Mutations in a minibinder designed against a gammaproteobacterial gamma-glutamylcyclotransferase

Target, gamma-glutamylcyclotransferase: MSSQFYFAYGSNMNPARMQARELHFRSAHRAHLPGYELCFNKQSHSRPEVAYANIRPASGAVVEGVLYQLADTAAVAGMDVYEGTPVRYSRECVHVWCDNRPVPAWVYMANPAYINNSLLPEERYLAHLLAGEAFLSPGYLARLRAQAASPSPDSDTTYDSNDGLRFNV

Starting minibinder, 85 residues: LEEKLRFLRFTRLDVNEDHDNLMDFLDEIVKLYEKSGGKNDEEFYKKIEEFREKFTKRRKKKLKKLNKAIKEVKEEIEKEKKKKQ

Here is the predicted structure of the unmutated complex.
Amino acid sequence: MSSQFYFAYGSNMNPARMQARELHFRSAHRAHLPGYELCFNKQSHSRPEVAYANIRPASGAVVEGVLYQLADTAAVAGMDVYEGTPVRYSRECVHVWCDNRPVPAWVYMANPAYINNSLLPEERYLAHLLAGEAFLSPGYLARLRAQAASPSPDSDTTYDSNDGLRFNV
Amino acid sequence: LEEKLRFLRFTRLDVNEDHDNLMDFLDEIVKLYEKSGGKNDEEFYKKIEEFREKFTKRRKKKLKKLNKAIKEVKEEIEKEKKKKQ
């Protein structure tokens, strides 16, 4: 089966998060997508006060991220479920630059119904992007570290493994 | 030890957030099916419930490991506090 490529610019830039989600990949490389800019304006459905990453067209801007070579098509289906595709994010094909070559890759962009420009990412969400630092330029990293973020709850919110009780703060 | 506890608590939040988003997504799929005129397809509803059970079992397994690890780190932190008294 032919390889599929996925460009991650959000929390999936953290390879440990990809592994925890059982999104299997063969390789991970730094890449960038010209003509777009990173923003944090995709509203969380389960927690409507916080934002996830998105990209939007922006002349002269560049999004940096991780180009994953996915292990199989099951990984694409798995990503679609986690991204709530096609309802919350749409999966698009773009050309990203990796080692000075254009590579066609899947990317997820927020649907307009879920865009809210008045929100911030949480610090724990932003930490996933920062965990991808090995794939990012120093200047891009500096901008991510300067990104305003809301505090993550200092929460002993407990989910009992037996009854699934939860409290989100 | 405090940093490890914070990381484990964040990981637990991530697991629960992913689960909530997955379950909410399944709810949206059912809504869309019914808005399009769908009803009473037993196989469709059975498949949805199979996914809910699958996701619920995955979350429980992950939380069991995380809650155990959190408890162990909290106990170790308490031992360190007692040594300082």

The site on the target combines a basic region (Arg17, Arg21, Arg47, Arg124), a largely nonpolar patch (Val81, Tyr82, Val87) and polar loops around His45 and Asp156. The binder meets it mainly with its first helix. Binder Asp14, Glu17 and Asp18 pair with the arginines, binder Asn21 hydrogen bonds to target Ser46 and Tyr52, and binder Leu22 and Phe25 cover the nonpolar patch, joined by Phe55 from the second helix. All structures and binding effects here are computed rather than measured, and may be mistaken.

The first trial, K74F, ranks about the same as the start, which remains the working design. Binder Lys74, in the second helix, forms a salt bridge with target Asp156, whereas phenylalanine finds no lasting partner. Binder Arg9 also loses its bridge to that aspartate, suggesting that these charge pairs contribute little.

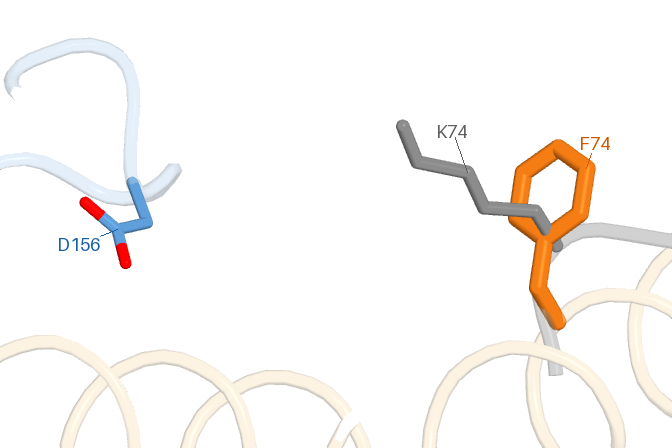
K74F near target Asp156, with the old side chain in gray, the new one in orange and the target in blue. Dashes in these pictures mark polar contacts in a single prediction; the description keeps to bonds found in a majority of the models.

In trial 2, R9T/L32I is computed to be neutral and is not kept. The short, uncharged threonine gives up the salt bridge from binder Arg9 to target Asp156, again suggesting a dispensable pair. Farther along the first helix, leucine and isoleucine alike only graze target Val87.

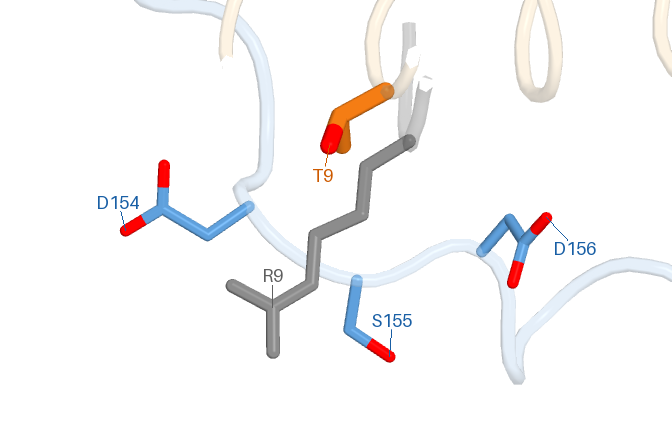
R9T beside target Asp154, Ser155 and Asp156.

Trial 3, E17D/L63I, ranks worse and is discarded. Binder Asp17 keeps the salt bridges to target Arg47 and Arg124, but the shorter acid loses its hydrogen bond and packing with target Tyr52 and lies near the like charge of target Glu122. In the second helix, L63I removes a marginal contact with target Ser161. Either mutation, or the combination, could be responsible.

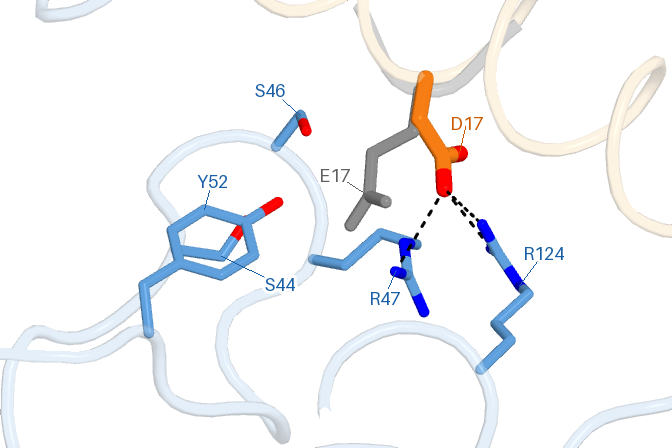
E17D among target Arg47, Tyr52 and Arg124.

F10D/E28D, in trial 4, leaves the ranking about level and is not adopted. Binder Asp10 still rests against target Arg124 but lacks the phenylalanine's contact with target Ser152. Binder Asp28 retains the salt bridge to target Arg88, trading a hydrogen bond to target Tyr114 for packing on target Val87. The binder shifts, its Arg6 loses a salt bridge, and its Asn21 loses hydrogen bonds to target Ser46 and Tyr52. The contacts do not explain why these losses are tolerated.

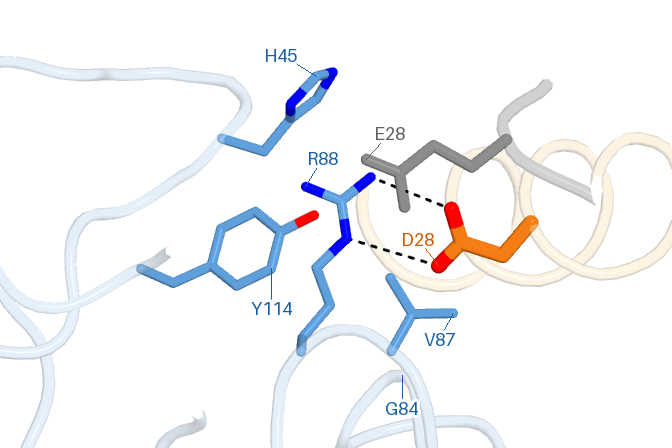
E28D with target Val87, Arg88 and Tyr114.

Trial 5 makes F25Y, a comparable predicted binder that is not carried forward. Both rings lie against target Val81, Gly84 and Thr85. Tyrosine adds a hydrogen bond to the backbone of target Thr85 but loses contact with target Val87, and the two changes may offset each other.

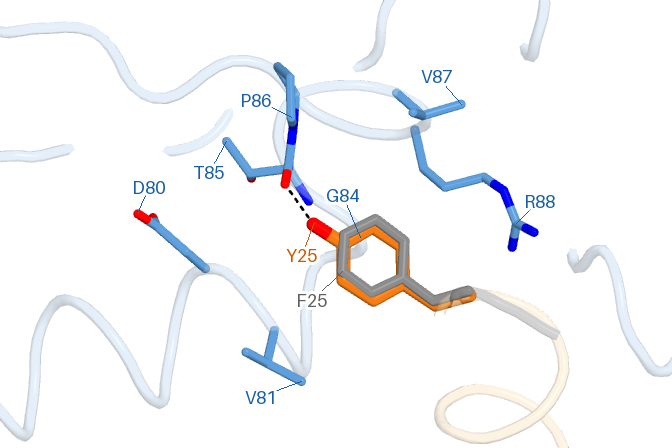
F25Y against target Val81, Gly84, Thr85 and Val87.

In trial 6, D18S/L32M ranks far worse and is rejected. The variant cannot be placed reliably on the target, so its contacts are unknown. In the working design, binder Asp18 bridges target Arg17 and Arg21 and rests on target Tyr82, while binder Leu32 hardly reaches the target. Serine cannot replace that charge pairing, which is the likelier cause, although the mutations are not tested separately.

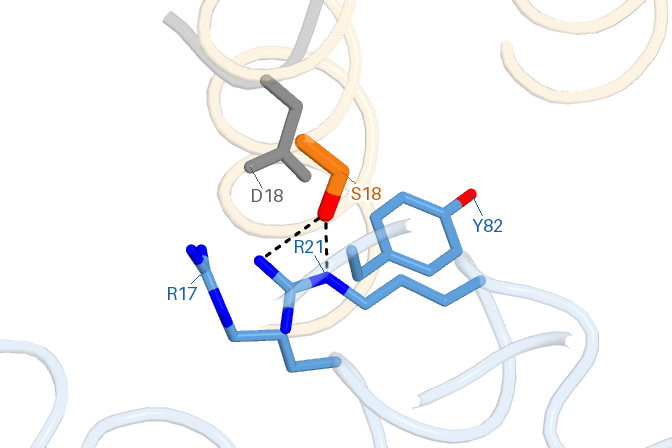
D18S with target Arg17, Arg21 and Tyr82.

Trial 7, D24G, is computed to be favorable and becomes the working design. Binder Asp24, in the first helix, packs and hydrogen bonds with target His45; glycine only brushes target His45 and Arg88. Binder Glu17 also loses its salt bridge to target Arg47. These losses do not explain the gain, though the aspartate may cost more to strip of water than its hydrogen bond repays.

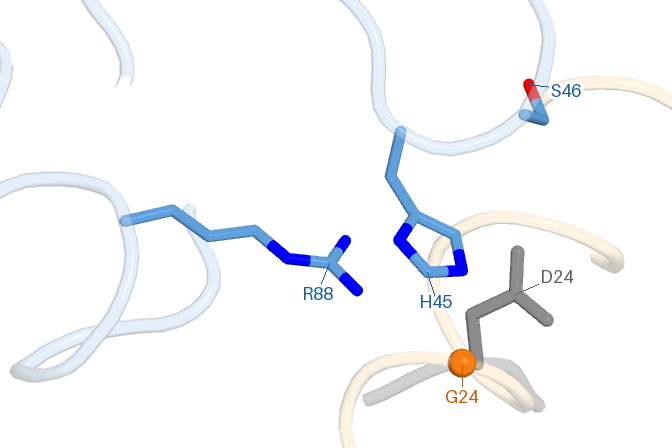
D24G near target His45, Ser46 and Arg88.

Trial 8 repeats F25Y on the new working design, with little change in rank. This time the tyrosine lies against target His45, Gly84 and Arg88, leaving target Val81, Thr85 and Val87. Binder Glu28 gains a hydrogen bond to target His45, while the backbone of binder Asn21 loses one to target Arg88. The exchange appears even, and phenylalanine stays.

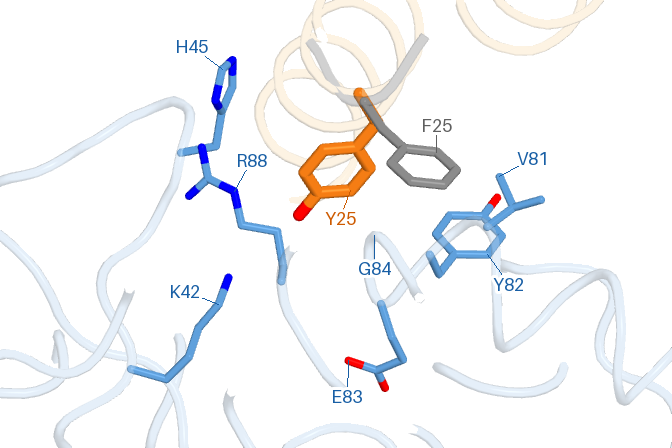
F25Y with target His45, Val81, Gly84 and Arg88.

K61R, in trial 9, is computed to make no real difference and is set aside. Binder Lys61, in the second helix, has no persistent target contact, whereas arginine forms a salt bridge with target Glu22. Competition from water may leave such a peripheral pair with little net value.

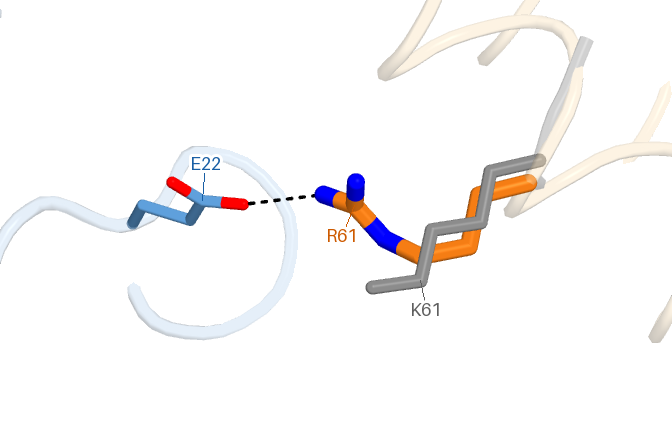
K61R beside target Glu22.

Trial 10 introduces L13E/R58M, a better predicted binder, and both mutations are kept. Binder Glu13 packs against target Arg124 as leucine did, but loses contact with target Pro153. Binder Met58 gives up the arginine's salt bridge to target Glu22 and hydrogen bond to target Tyr82, which it now only skims. Binder Arg9 gains packing on target Asp156. Both mutations make the binder more negative, which may suit this arginine-rich site, but neither can be credited alone.

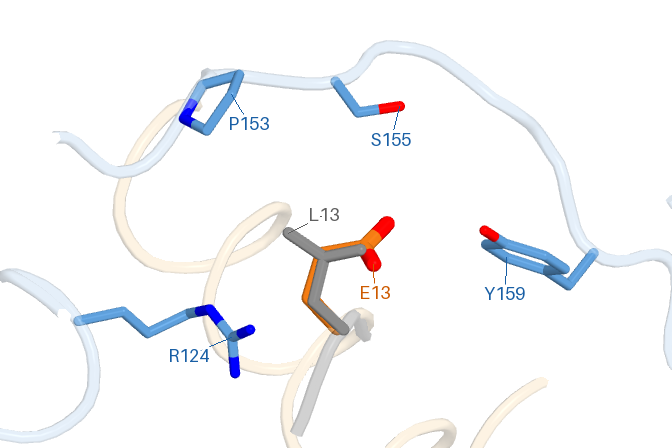
L13E among target Arg124, Pro153, Ser155 and Tyr159.

In trial 11, L22I ranks better and joins the working design. Isoleucine sits on target Val81 and Tyr82, just as leucine does. The new contacts come from the second helix, where binder Phe55 now reaches target Tyr82 and binder Met58 packs against target Glu22. The beta-branched side chain may let the two helices settle more closely around the patch.

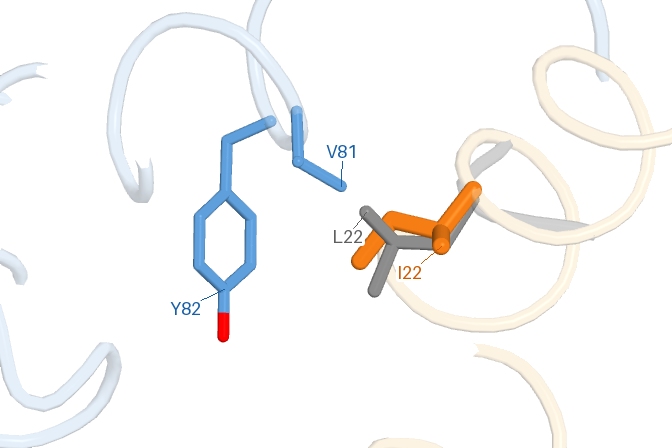
L22I against target Val81 and Tyr82.

Trial 12, D20I, ranks alongside the working design and is not retained. Binder Asp20 touches target Phe167, whereas isoleucine meets target Ser46. Binder Arg12 gains packing on target Thr157 and Thr158, and binder Glu13 a hydrogen bond to target Ser155, while binder Phe10 leaves target Asp154. Contacts with this end of the target seem readily interchangeable.

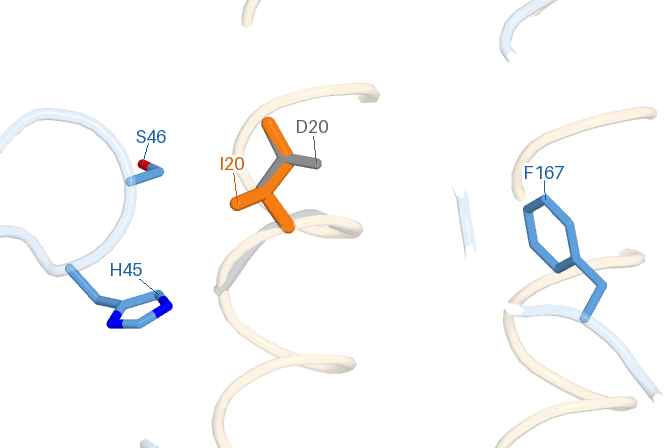
D20I near target His45, Ser46 and Phe167.

With E13A, trial 13 gives a similar predicted binder, so glutamate remains. Alanine preserves the packing on target Arg124 but loses the hydrogen bond that binder Glu13 now makes to target Tyr159. Neither that bond nor the negative charge seems necessary here, which cautions against attributing the gain in trial 10 to the glutamate's charge.

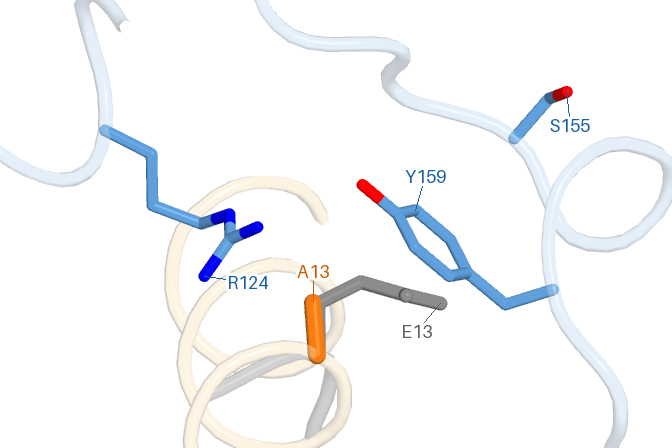
E13A with target Arg124, Ser155 and Tyr159.

Trial 14, F51L/F55Y, is computed to be favorable, and both second-helix mutations are carried forward. Binder position 51 makes no sustained target contact with either side chain, and binder Tyr55 covers target Val81 and Tyr82 as phenylalanine did. The contacts therefore leave the result unexplained. Altered packing within the binder is one possibility, and a hydroxyl suited to the patch's edge is another.

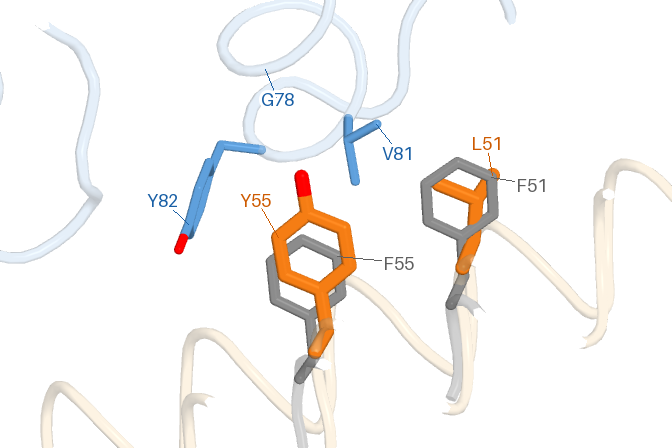
F51L/F55Y near target Gly78, Val81 and Tyr82.

In trial 15, E17D alone ranks about the same and is not kept. Both acids touch target Arg47, pair with target Arg124 and lie near target Glu122. Aspartate again loses the hydrogen bond and packing with target Tyr52, while binder Asp20 gains contact with target Ser46. The shorter acid is thus tolerated here, and the decline in trial 3 may reflect L63I or the earlier sequence context.

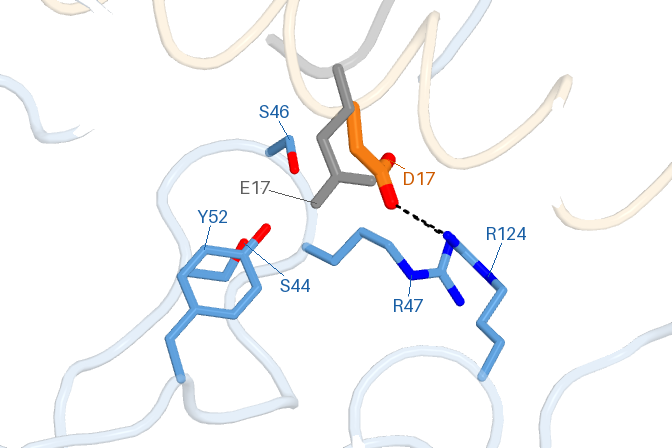
E17D with target Ser46, Arg47, Tyr52 and Arg124.

Trial 16, N21F/E28I, gives a far poorer predicted binder and is dropped. No dependable model of the complex emerges. In the working design, binder Asn21 hydrogen bonds to target Ser46 and Tyr52, and through its backbone to target Arg88, which also pairs with binder Glu28. Nonpolar replacements cannot make the side-chain bonds, and phenylalanine may be too bulky for this polar spot. Crowding would fit trial 4, where asparagine loses hydrogen bonds without a penalty, but the effects of the two mutations cannot be separated.

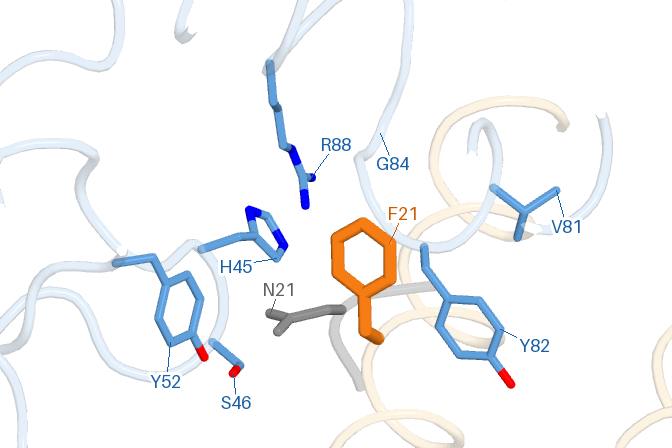
N21F among target His45, Ser46, Tyr52 and Arg88.

The best design is that of trial 14, which carries L13E/L22I/D24G/F51L/F55Y/R58M and ranks far better than the start, with a confidently modelled interface.

Final sequence: LEEKLRFLRFTREDVNEDHDNIMGFLDEIVKLYEKSGGKNDEEFYKKIEELREKYTKMRKKKLKKLNKAIKEVKEEIEKEKKKKQ

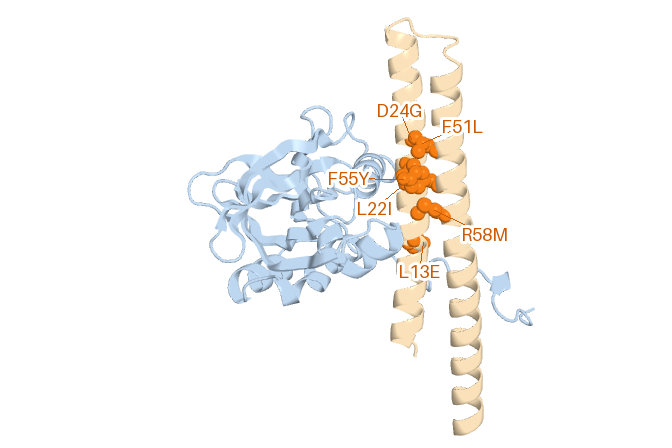
The final complex, with the target in pale blue, the binder in pale orange and side chains that differ from the start as orange spheres.

For this target, the predictions favor a helix that presents acids to the arginines and nonpolar side chains to the neighboring patch. Binder Asp14, never varied, pairs with target Arg17 and Arg124, and binder Asp18 with target Arg17 and Arg21. Binder position 17 reaches target Arg124 with either acid in the final context. A small polar side chain at binder position 21 fits target Ser46 and Tyr52, and an acid at binder position 28 meets target Arg88.

Over target Val81 and Tyr82, the predictions favor binder Ile22 flanked by aromatic rings at positions 25 and 55. They also prefer glycine to aspartate at binder position 24, and favor L13E/R58M and F51L/F55Y as pairs. Peripheral salt bridges to target Asp156 or Glu22 appear to offer little. The changes to avoid are those that remove the charge of binder Asp18 or make binder Asn21 and Glu28 nonpolar, although both warnings rest on double mutants.